# Editing a minibinder against a Prosthecobacter CAP domain-containing protein

Target, the CAP domain-containing protein: MAEGADPTAEQQYMLELTNRFRSDPQGELAKLVNFSSPGVWAPTKSNDPSIAFALNFFGTSASDLATQFSSLTAAPPLAWSSALNVSATSYSNLMVTADQQSHTLDTNSLDQRIINGGYSANWLNAGENLFASAQSPFHSHAAFVVDWGDGNGATAGYGNGIQNPAGHRDLLLDASMKEIGIGFQDISIPGSNATAIGPYVITEHLASQFRYDGINYFSDAILTGSVYQDTILADAFYTPGEGLAGEAINVYNDTTGILVASGFSNSAGGFNITLTGLSNGVVYRVEAPDTGLAAKTFTLNEHVEDYGLPGSPAYVMVSDNVYESFMIVPEPGSLLLCLVAGLPFLLFRTRRTLC

Starting minibinder: RRIFLFSDDDDDDDLSEEQKLFMKAMFLKNRAEDGDDDDDDDGIDEEELKEFIELLKDYMGPERLEEFLERFAEFLFGKDGDRWFER

Predicted starting complex, target first:
Amino acid sequence: MAEGADPTAEQQYMLELTNRFRSDPQGELAKLVNFSSPGVWAPTKSNDPSIAFALNFFGTSASDLATQFSSLTAAPPLAWSSALNVSATSYSNLMVTADQQSHTLDTNSLDQRIINGGYSANWLNAGENLFASAQSPFHSHAAFVVDWGDGNGATAGYGNGIQNPAGHRDLLLDASMKEIGIGFQDISIPGSNATAIGPYVITEHLASQFRYDGINYFSDAILTGSVYQDTILADAFYTPGEGLAGEAINVYNDTTGILVASGFSNSAGGFNITLTGLSNGVVYRVEAPDTGLAAKTFTLNEHVEDYGLPGSPAYVMVSDNVYESFMIVPEPGSLLLCLVAGLPFLLFRTRRTLC
Amino acid sequence: RRIFLFSDDDDDDDLSEEQKLFMKAMFLKNRAEDGDDDDDDDGIDEEELKEFIELLKDYMGPERLEEFLERFAEFLFGKDGDRWFER
């Protein structure tokens, strides 16, 4: 097994779900939970059977959940970190071996865990979420986002079925986090000795880091996203198995046409390209040239954060991450294209323009 | 620098009874799917399931449990699962 391997399709899917949550927290809640009778005692529902079971089991209050989400604000996207993948996967394996969900299964602090996985000693923030009882990637995502539980210490009525504080949700929406790795281990294989956890054992490691150039501290933007073909579920969203590996991603200064960064999609179709040395106020253009899809544009959002680092200036120049996706819609069947072949100028009906 | 570990409900030494019962339900779901297809063996020890149902009765009370049992059986076994919980 290769250290720092590409995400699996399921890990990439969980990243895509997490970034969907970060981009639109209220919209994400609506995808997880049905509020057919808000404000009235009724079972909170979900179209996903495992989510529905959890909401019913914990008695999750639909009205409290809606209220909590009403004040949430979007956060920049997270990029995949191969080092955090190593650390998170190692910790899920430790939970499987121990048959136990616990933050304290080894003698390492969290910062040592991520450094042991290859993350930077120059980390700024680090966080860990655990869910060792997941039925699926989607169920795990909902567990962290809804944050169902017994409501210990709930402010408005005891036992509202939501953890208090909603620490897993709060970590996933923390705007200071920039990278993630997700341990996703399956213990359902025959011969497993697990008796307390499973079938899937999830660890999320979130972090951010800086570089120092001798004068200033920087937290560089990372361009993240995926290239995928919307074929398994026609829902305009990444489904495991839809990713397209090895696709070139090129970033240009849109005014000068100069190439400023490049990379390739990984085996799950995801990409993560650090944007070092780019300038605020410049429009950049992102292309996936072999897809035939339209280019995307962005500008950096740069801000200053004080992490108490030594030096003058002590502040970190943070450039927020950027999300861009390249979704290929399958062309209509070849027979449909043949039906229009009577058109004298096929140039306006080239296959590249049907998406 | 800040380190976030969440939440006390997730720590094994501090897991609530509610969380322990939930984790057992997830484990039973996994056992049900791991059953032998050839002989109606669903992979769940019937005595273990009955004991768990009794713990659920203590946890949630009989009124809440009645509504819940239909959903739990469906969760474990799909639409035919309610036969496990005939009263």

All structures and binding effects described here are computed predictions, not measurements.

## The binder's strand and helices

Problem 1. In the starting binder, strand residue F4 touches target M177, N30 on helix 1 meets target S188 and P199, and R71 on helix 3 rests against target N56. What does F4Q/N30M/R71E do?

Solution. Predicted affinity increases, and this variant becomes the current lead. Q4 keeps the backbone pairing with target A126 and E128 and adds a hydrogen bond to D174. M30 extends its contact to target G198, while E71 hydrogen-bonds to N56. Better polar matching and packing may both contribute, but no edit is isolated.

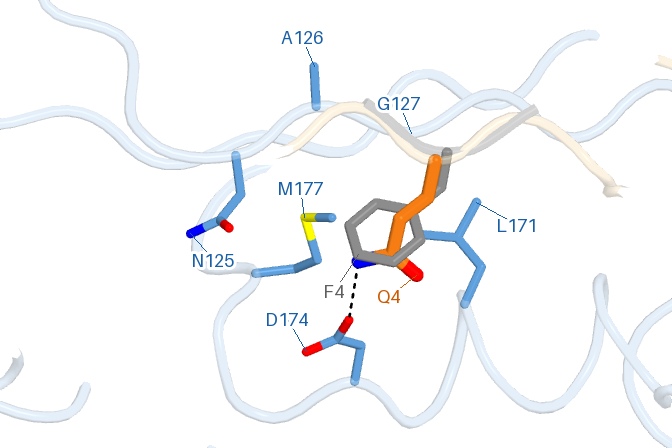
F4Q near target A126, D174 and M177, with the old side chain gray, the new one orange and target residues blue. Dashes in these pictures mark polar contacts in a single prediction; some don't hold up in repeat predictions, and the text doesn't count them.

Problem 2. On helix 1, Q19 grazes target G149 and Q163, K29 lies against target Q135, and M30 covers target S188, G198 and P199. How does Q19E/K29A/M30N fare?

Solution. It is predicted to impair binding greatly and is dropped. The binder shifts. E19 touches target F58 and hydrogen-bonds to Q163, but A29 hardly reaches Q135 and N30 loses G198. Reduced packing along the helix could be responsible, though the edits cannot be judged separately.

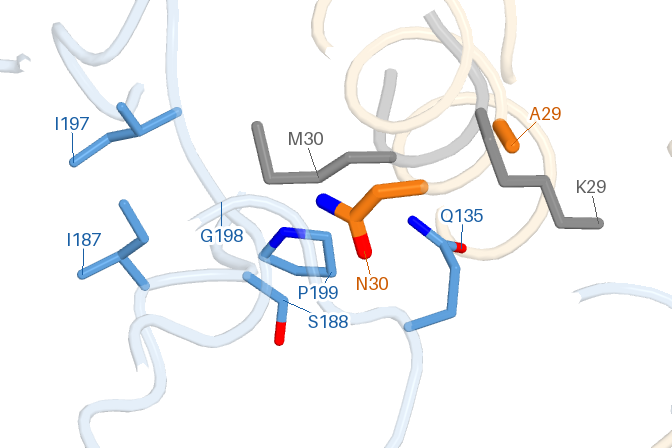
M30N and K29A with target Q135, S188, G198 and P199.

Problem 3. Loop residue D9 has no steady partner. On helix 3, F68 touches target F53, N56 and F57, and E71 hydrogen-bonds to N56. What follows from D9I/F68L/E71S?

Solution. Predicted affinity is about unchanged, so the current lead stays. Although the binder shifts, L68 keeps the same partners, S71 bonds to N56, and I9 brushes target H103. Leucine apparently supplies enough nonpolar surface to replace the ring.

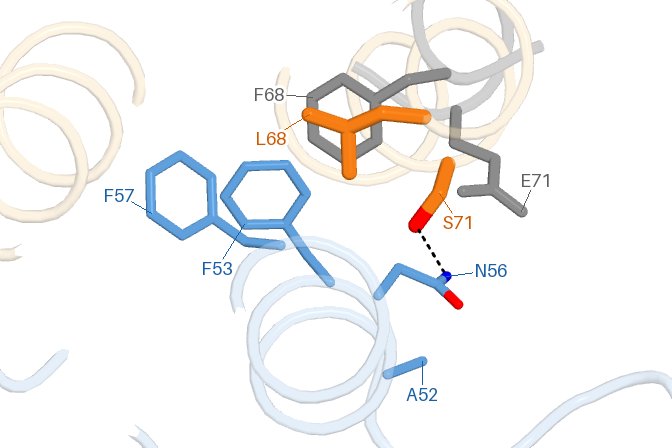
F68L and E71S beside target F53, N56 and F57.

Problem 4. In the strand, L5 contacts target L110 and E128, and F6 contacts target G167 and H168. With E71, the partner of target N56, also edited, what is the effect of L5V/F6I/E71T?

Solution. The variant is predicted to be harmless but is not kept. V5 touches target H103 and L110. I6 retains its neighbors, adds target L171, and makes backbone hydrogen bonds to H103, E128 and H168. T71 rests on target F53 and N56. Valine and isoleucine favor strands, which may explain the tolerance.

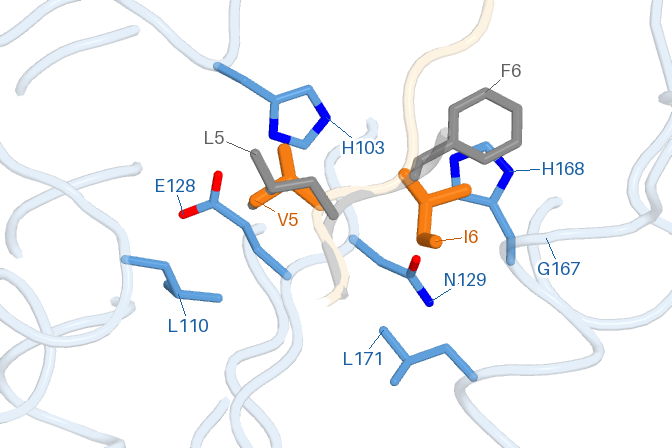
F6I and L5V among target H103, L110, E128, G167, H168 and L171.

Problem 5. R2 pairs through its backbone with target L124 and A126, and loop residue S7 has no steady contact. F22 on helix 1 nestles among target F53, A54, F57, F58 and F131. What about R2T/S7Y/F22W?

Solution. The predicted effect is strongly negative, and the variant is discarded. The binder cannot be placed reliably, so its contacts are unknown. Tryptophan might overcrowd the aromatic cluster, but either other edit could be the cause.

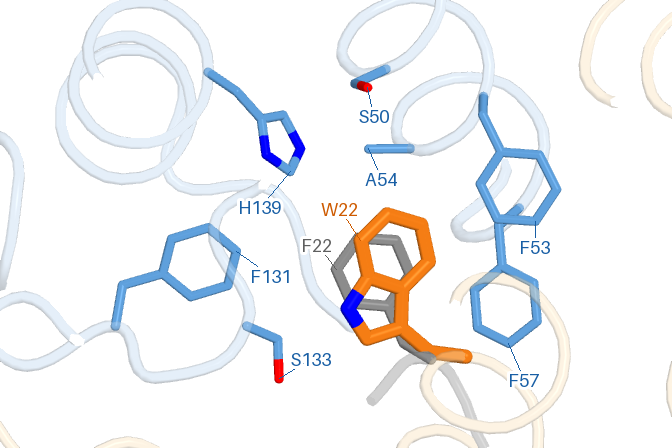
F22W with target F53, A54, F57 and F131.

## Along the strand edge

Problem 6. Binder S7, just past the strand, lacks a steady partner in the current lead. What does S7G do alone?

Solution. Predicted binding hardly moves, and serine stays. G7 makes a backbone hydrogen bond to target H168, suggesting that this position can manage without a side chain.

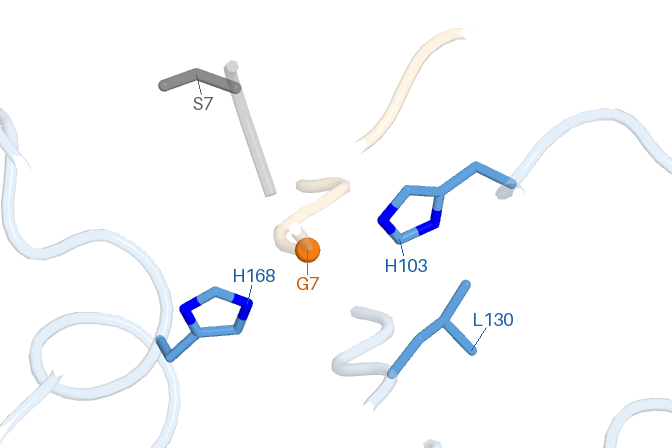
S7G near target H103 and H168, with the old binder overlaid on the new pose.

Problem 7. Strand residue I3 sits against target L110, D111 and W123. How does its isomer fare in I3L?

Solution. The edit is expected neither to help nor to hurt, and is set aside. L3 loses that packing but forms backbone hydrogen bonds with target N125 and A126, while binder R1 and R2 change partners. The rearranged bonds may offset the loss.

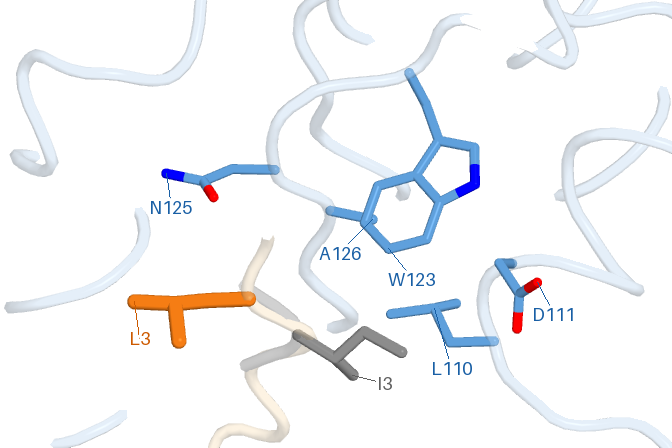
I3L with target L110, D111, W123, N125 and A126.

Problem 8. Binder F6 lies against target G167 and H168. What comes of adding a hydroxyl with F6Y?

Solution. The predicted effect is neutral, so phenylalanine remains. Y6 touches target G167 and L171, and its hydrogen bonds to H103, E128 and H168 all use its backbone. As with isoleucine, the backbone seems to matter more than the exact side chain.

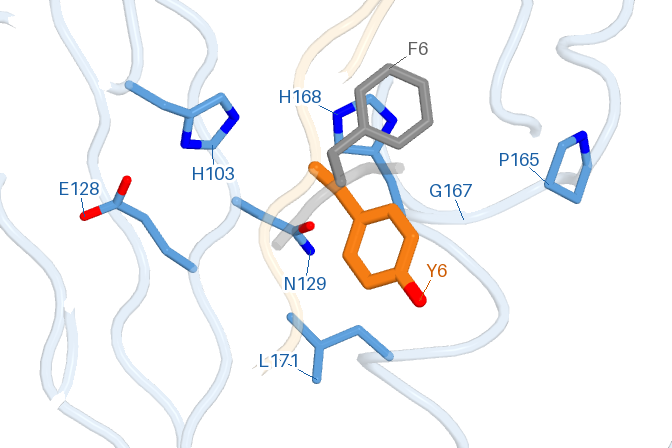
F6Y beside target H103, E128, G167, H168 and L171.

## Nonpolar contacts across the interface

Problem 9. Loop residue L15 touches target Q101, M30 covers target S188, G198 and P199, and L56 on helix 2 meets target F57. What does L15Y/M30D/L56N do?

Solution. Predicted affinity holds roughly steady, and the current lead stands. Y15 adds a hydrogen bond to the backbone of Q101, D30 keeps only P199, and binder N56 scarcely reaches F57. Gains may balance losses. Methionine at binder position 30 looks dispensable here, which cautions against blaming M30N alone for the earlier decline.

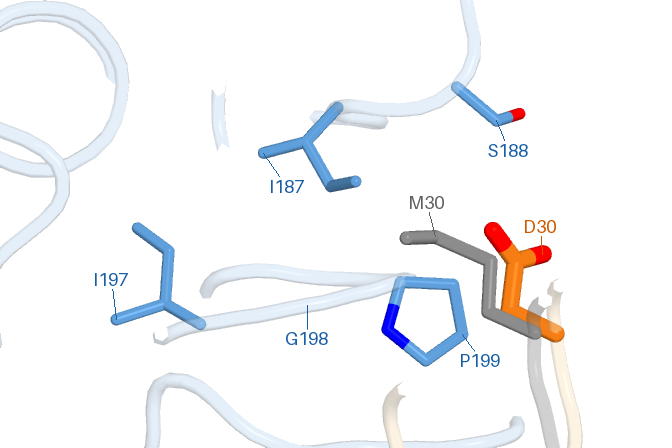
M30D near target S188, G198 and P199.

Problem 10. Binder I3 spans target L110, D111 and W123. What happens on shortening it with I3V?

Solution. The edit is predicted to be harmless, though it is not adopted. V3 retains only W123. Together with I3L, this suggests that the full packing of isoleucine is not essential.

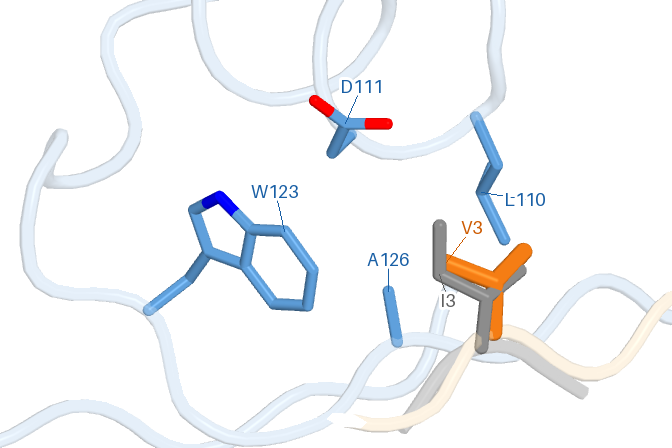
I3V with target L110, D111 and W123.

Problem 11. Strand residue L5 touches target L110 and E128, F27 on helix 1 touches target A194 and T195, and F68 touches target F53, N56 and F57. How does L5Y/F27L/F68V compare?

Solution. Little changes in predicted binding, and the current lead is retained. Y5 only skims its partners, L27 moves to target T195 and A196, and V68 keeps just F57. The contacts do not explain why this thinner packing is tolerated.

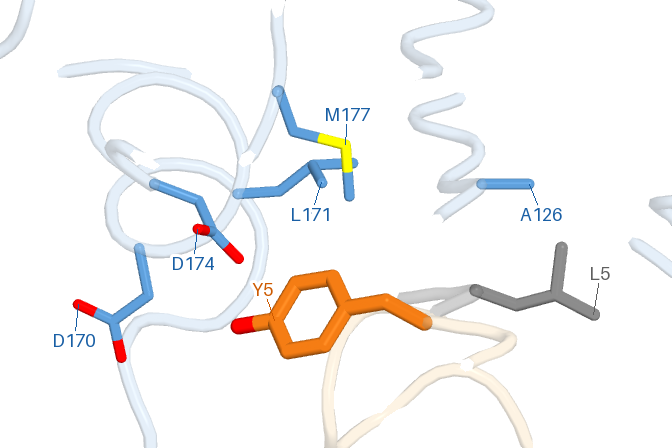
L5Y with target A126, L171, D174 and M177, the old binder superimposed on the new pose.

## The acidic loop and helix 3

Problem 12. Loop residue D13 hydrogen-bonds to target S102, H103 and T104. What does reversing its charge with D13K do?

Solution. Predicted affinity stays about level, and aspartate is kept. K13 has no lasting contact with the target. The lost bonds may be worth little because they belong to a flexible, water-exposed loop.

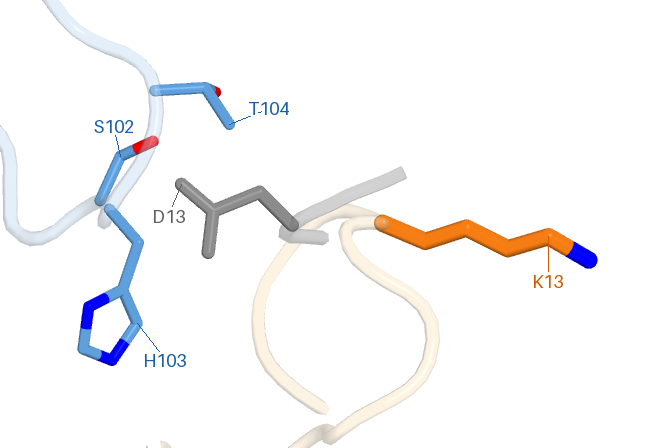
D13K beside target S102, H103 and T104.

Problem 13. On helix 3, F75 rests against target S50 and F53. What is the effect of F75Y?

Solution. This edit is predicted to improve binding, making the variant the current lead. Y75 keeps both contacts, adds target P49 and hydrogen-bonds to S50. Binder F72 and R64 also gain contacts, while E18 and M26 lose some. Tyrosine probably suits this spot because its ring preserves the packing while its hydroxyl offers a polar partner to the serine.

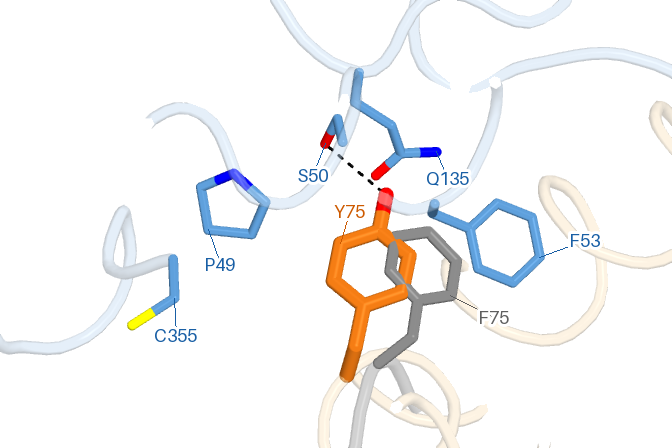
F75Y with target P49, S50 and F53.

Problem 14. Loop residue D14 makes no steady target contact. What does D14E do to the current lead, which now carries Y75?

Solution. No real change in affinity is predicted, and the edit is left out. E14 also finds no partner, as might be expected of a similar side chain away from the target. Binder R2 loses its salt bridge to target D174 without evident cost.

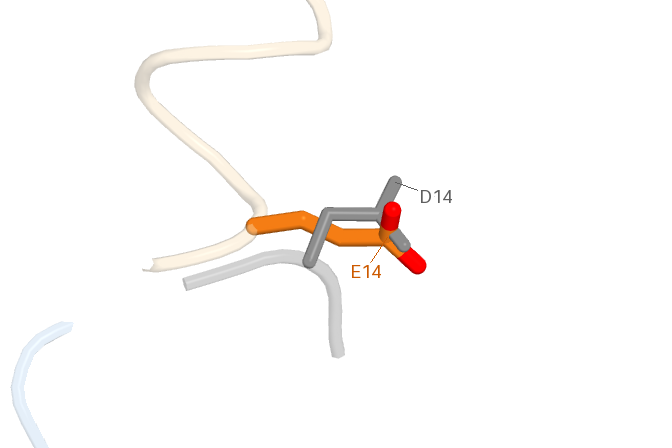
D14E, with no target residue close enough to be drawn.

Problem 15. Binder D12, in the same loop, also lacks a steady partner. How does the nonpolar replacement D12L fare?

Solution. The predicted effect is negligible, so the current lead stays. L12 touches target H103, but such a contact from a mobile loop probably adds little.

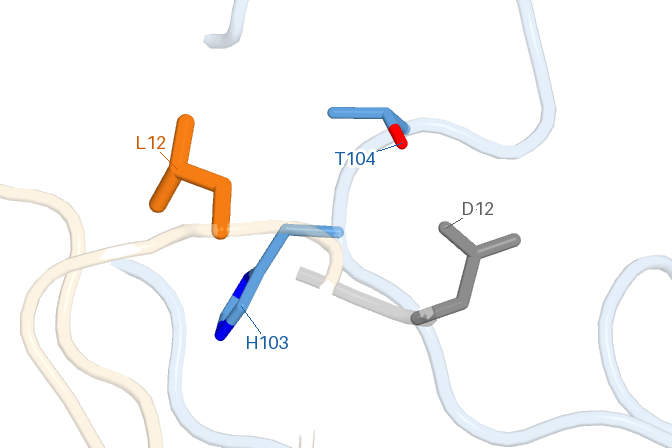
D12L near target H103 and T104, with the old binder overlaid on the new pose.

## What the target wants

The best design carries F4Q/N30M/R71E/F75Y. It is predicted to bind far better than the start, with a confidently modelled interface.

Final minibinder: RRIQLFSDDDDDDDLSEEQKLFMKAMFLKMRAEDGDDDDDDDGIDEEELKEFIELLKDYMGPERLEEFLEEFAEYLFGKDGDRWFER

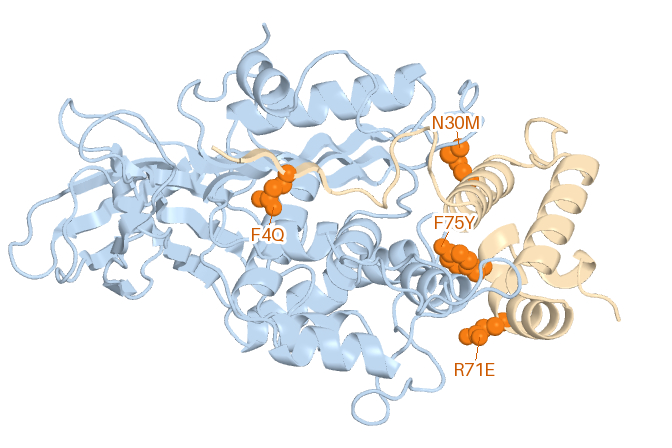
The final complex, with the target pale blue, the binder pale orange and side chains that differ from the start as orange spheres.

The predictions favor a binder strand whose positions 2, 4 and 6 pair with target L124, A126 and E128. Glutamine at binder position 4 offers a hydrogen bond to target D174. Positions 3, 5 and 6 accept several hydrophobic side chains.

They also favor nonpolar cover for the target's aromatic patch around F53, F57, F58 and F131, supplied by binder F22, M26, F68 and F72, although position 68 tolerates smaller residues. At the patch's edge, tyrosine at binder position 75 is the only edit predicted to help on its own. Position 71 accepts glutamate, serine or threonine beside target N56, and methionine at position 30 fits against target P199 without appearing essential.

The combinations to avoid are Q19E/K29A/M30N and R2T/S7Y/F22W, so keeping binder R2, F22 and K29 is prudent even though none is tested alone. Edits to the acidic loop bring no predicted gain.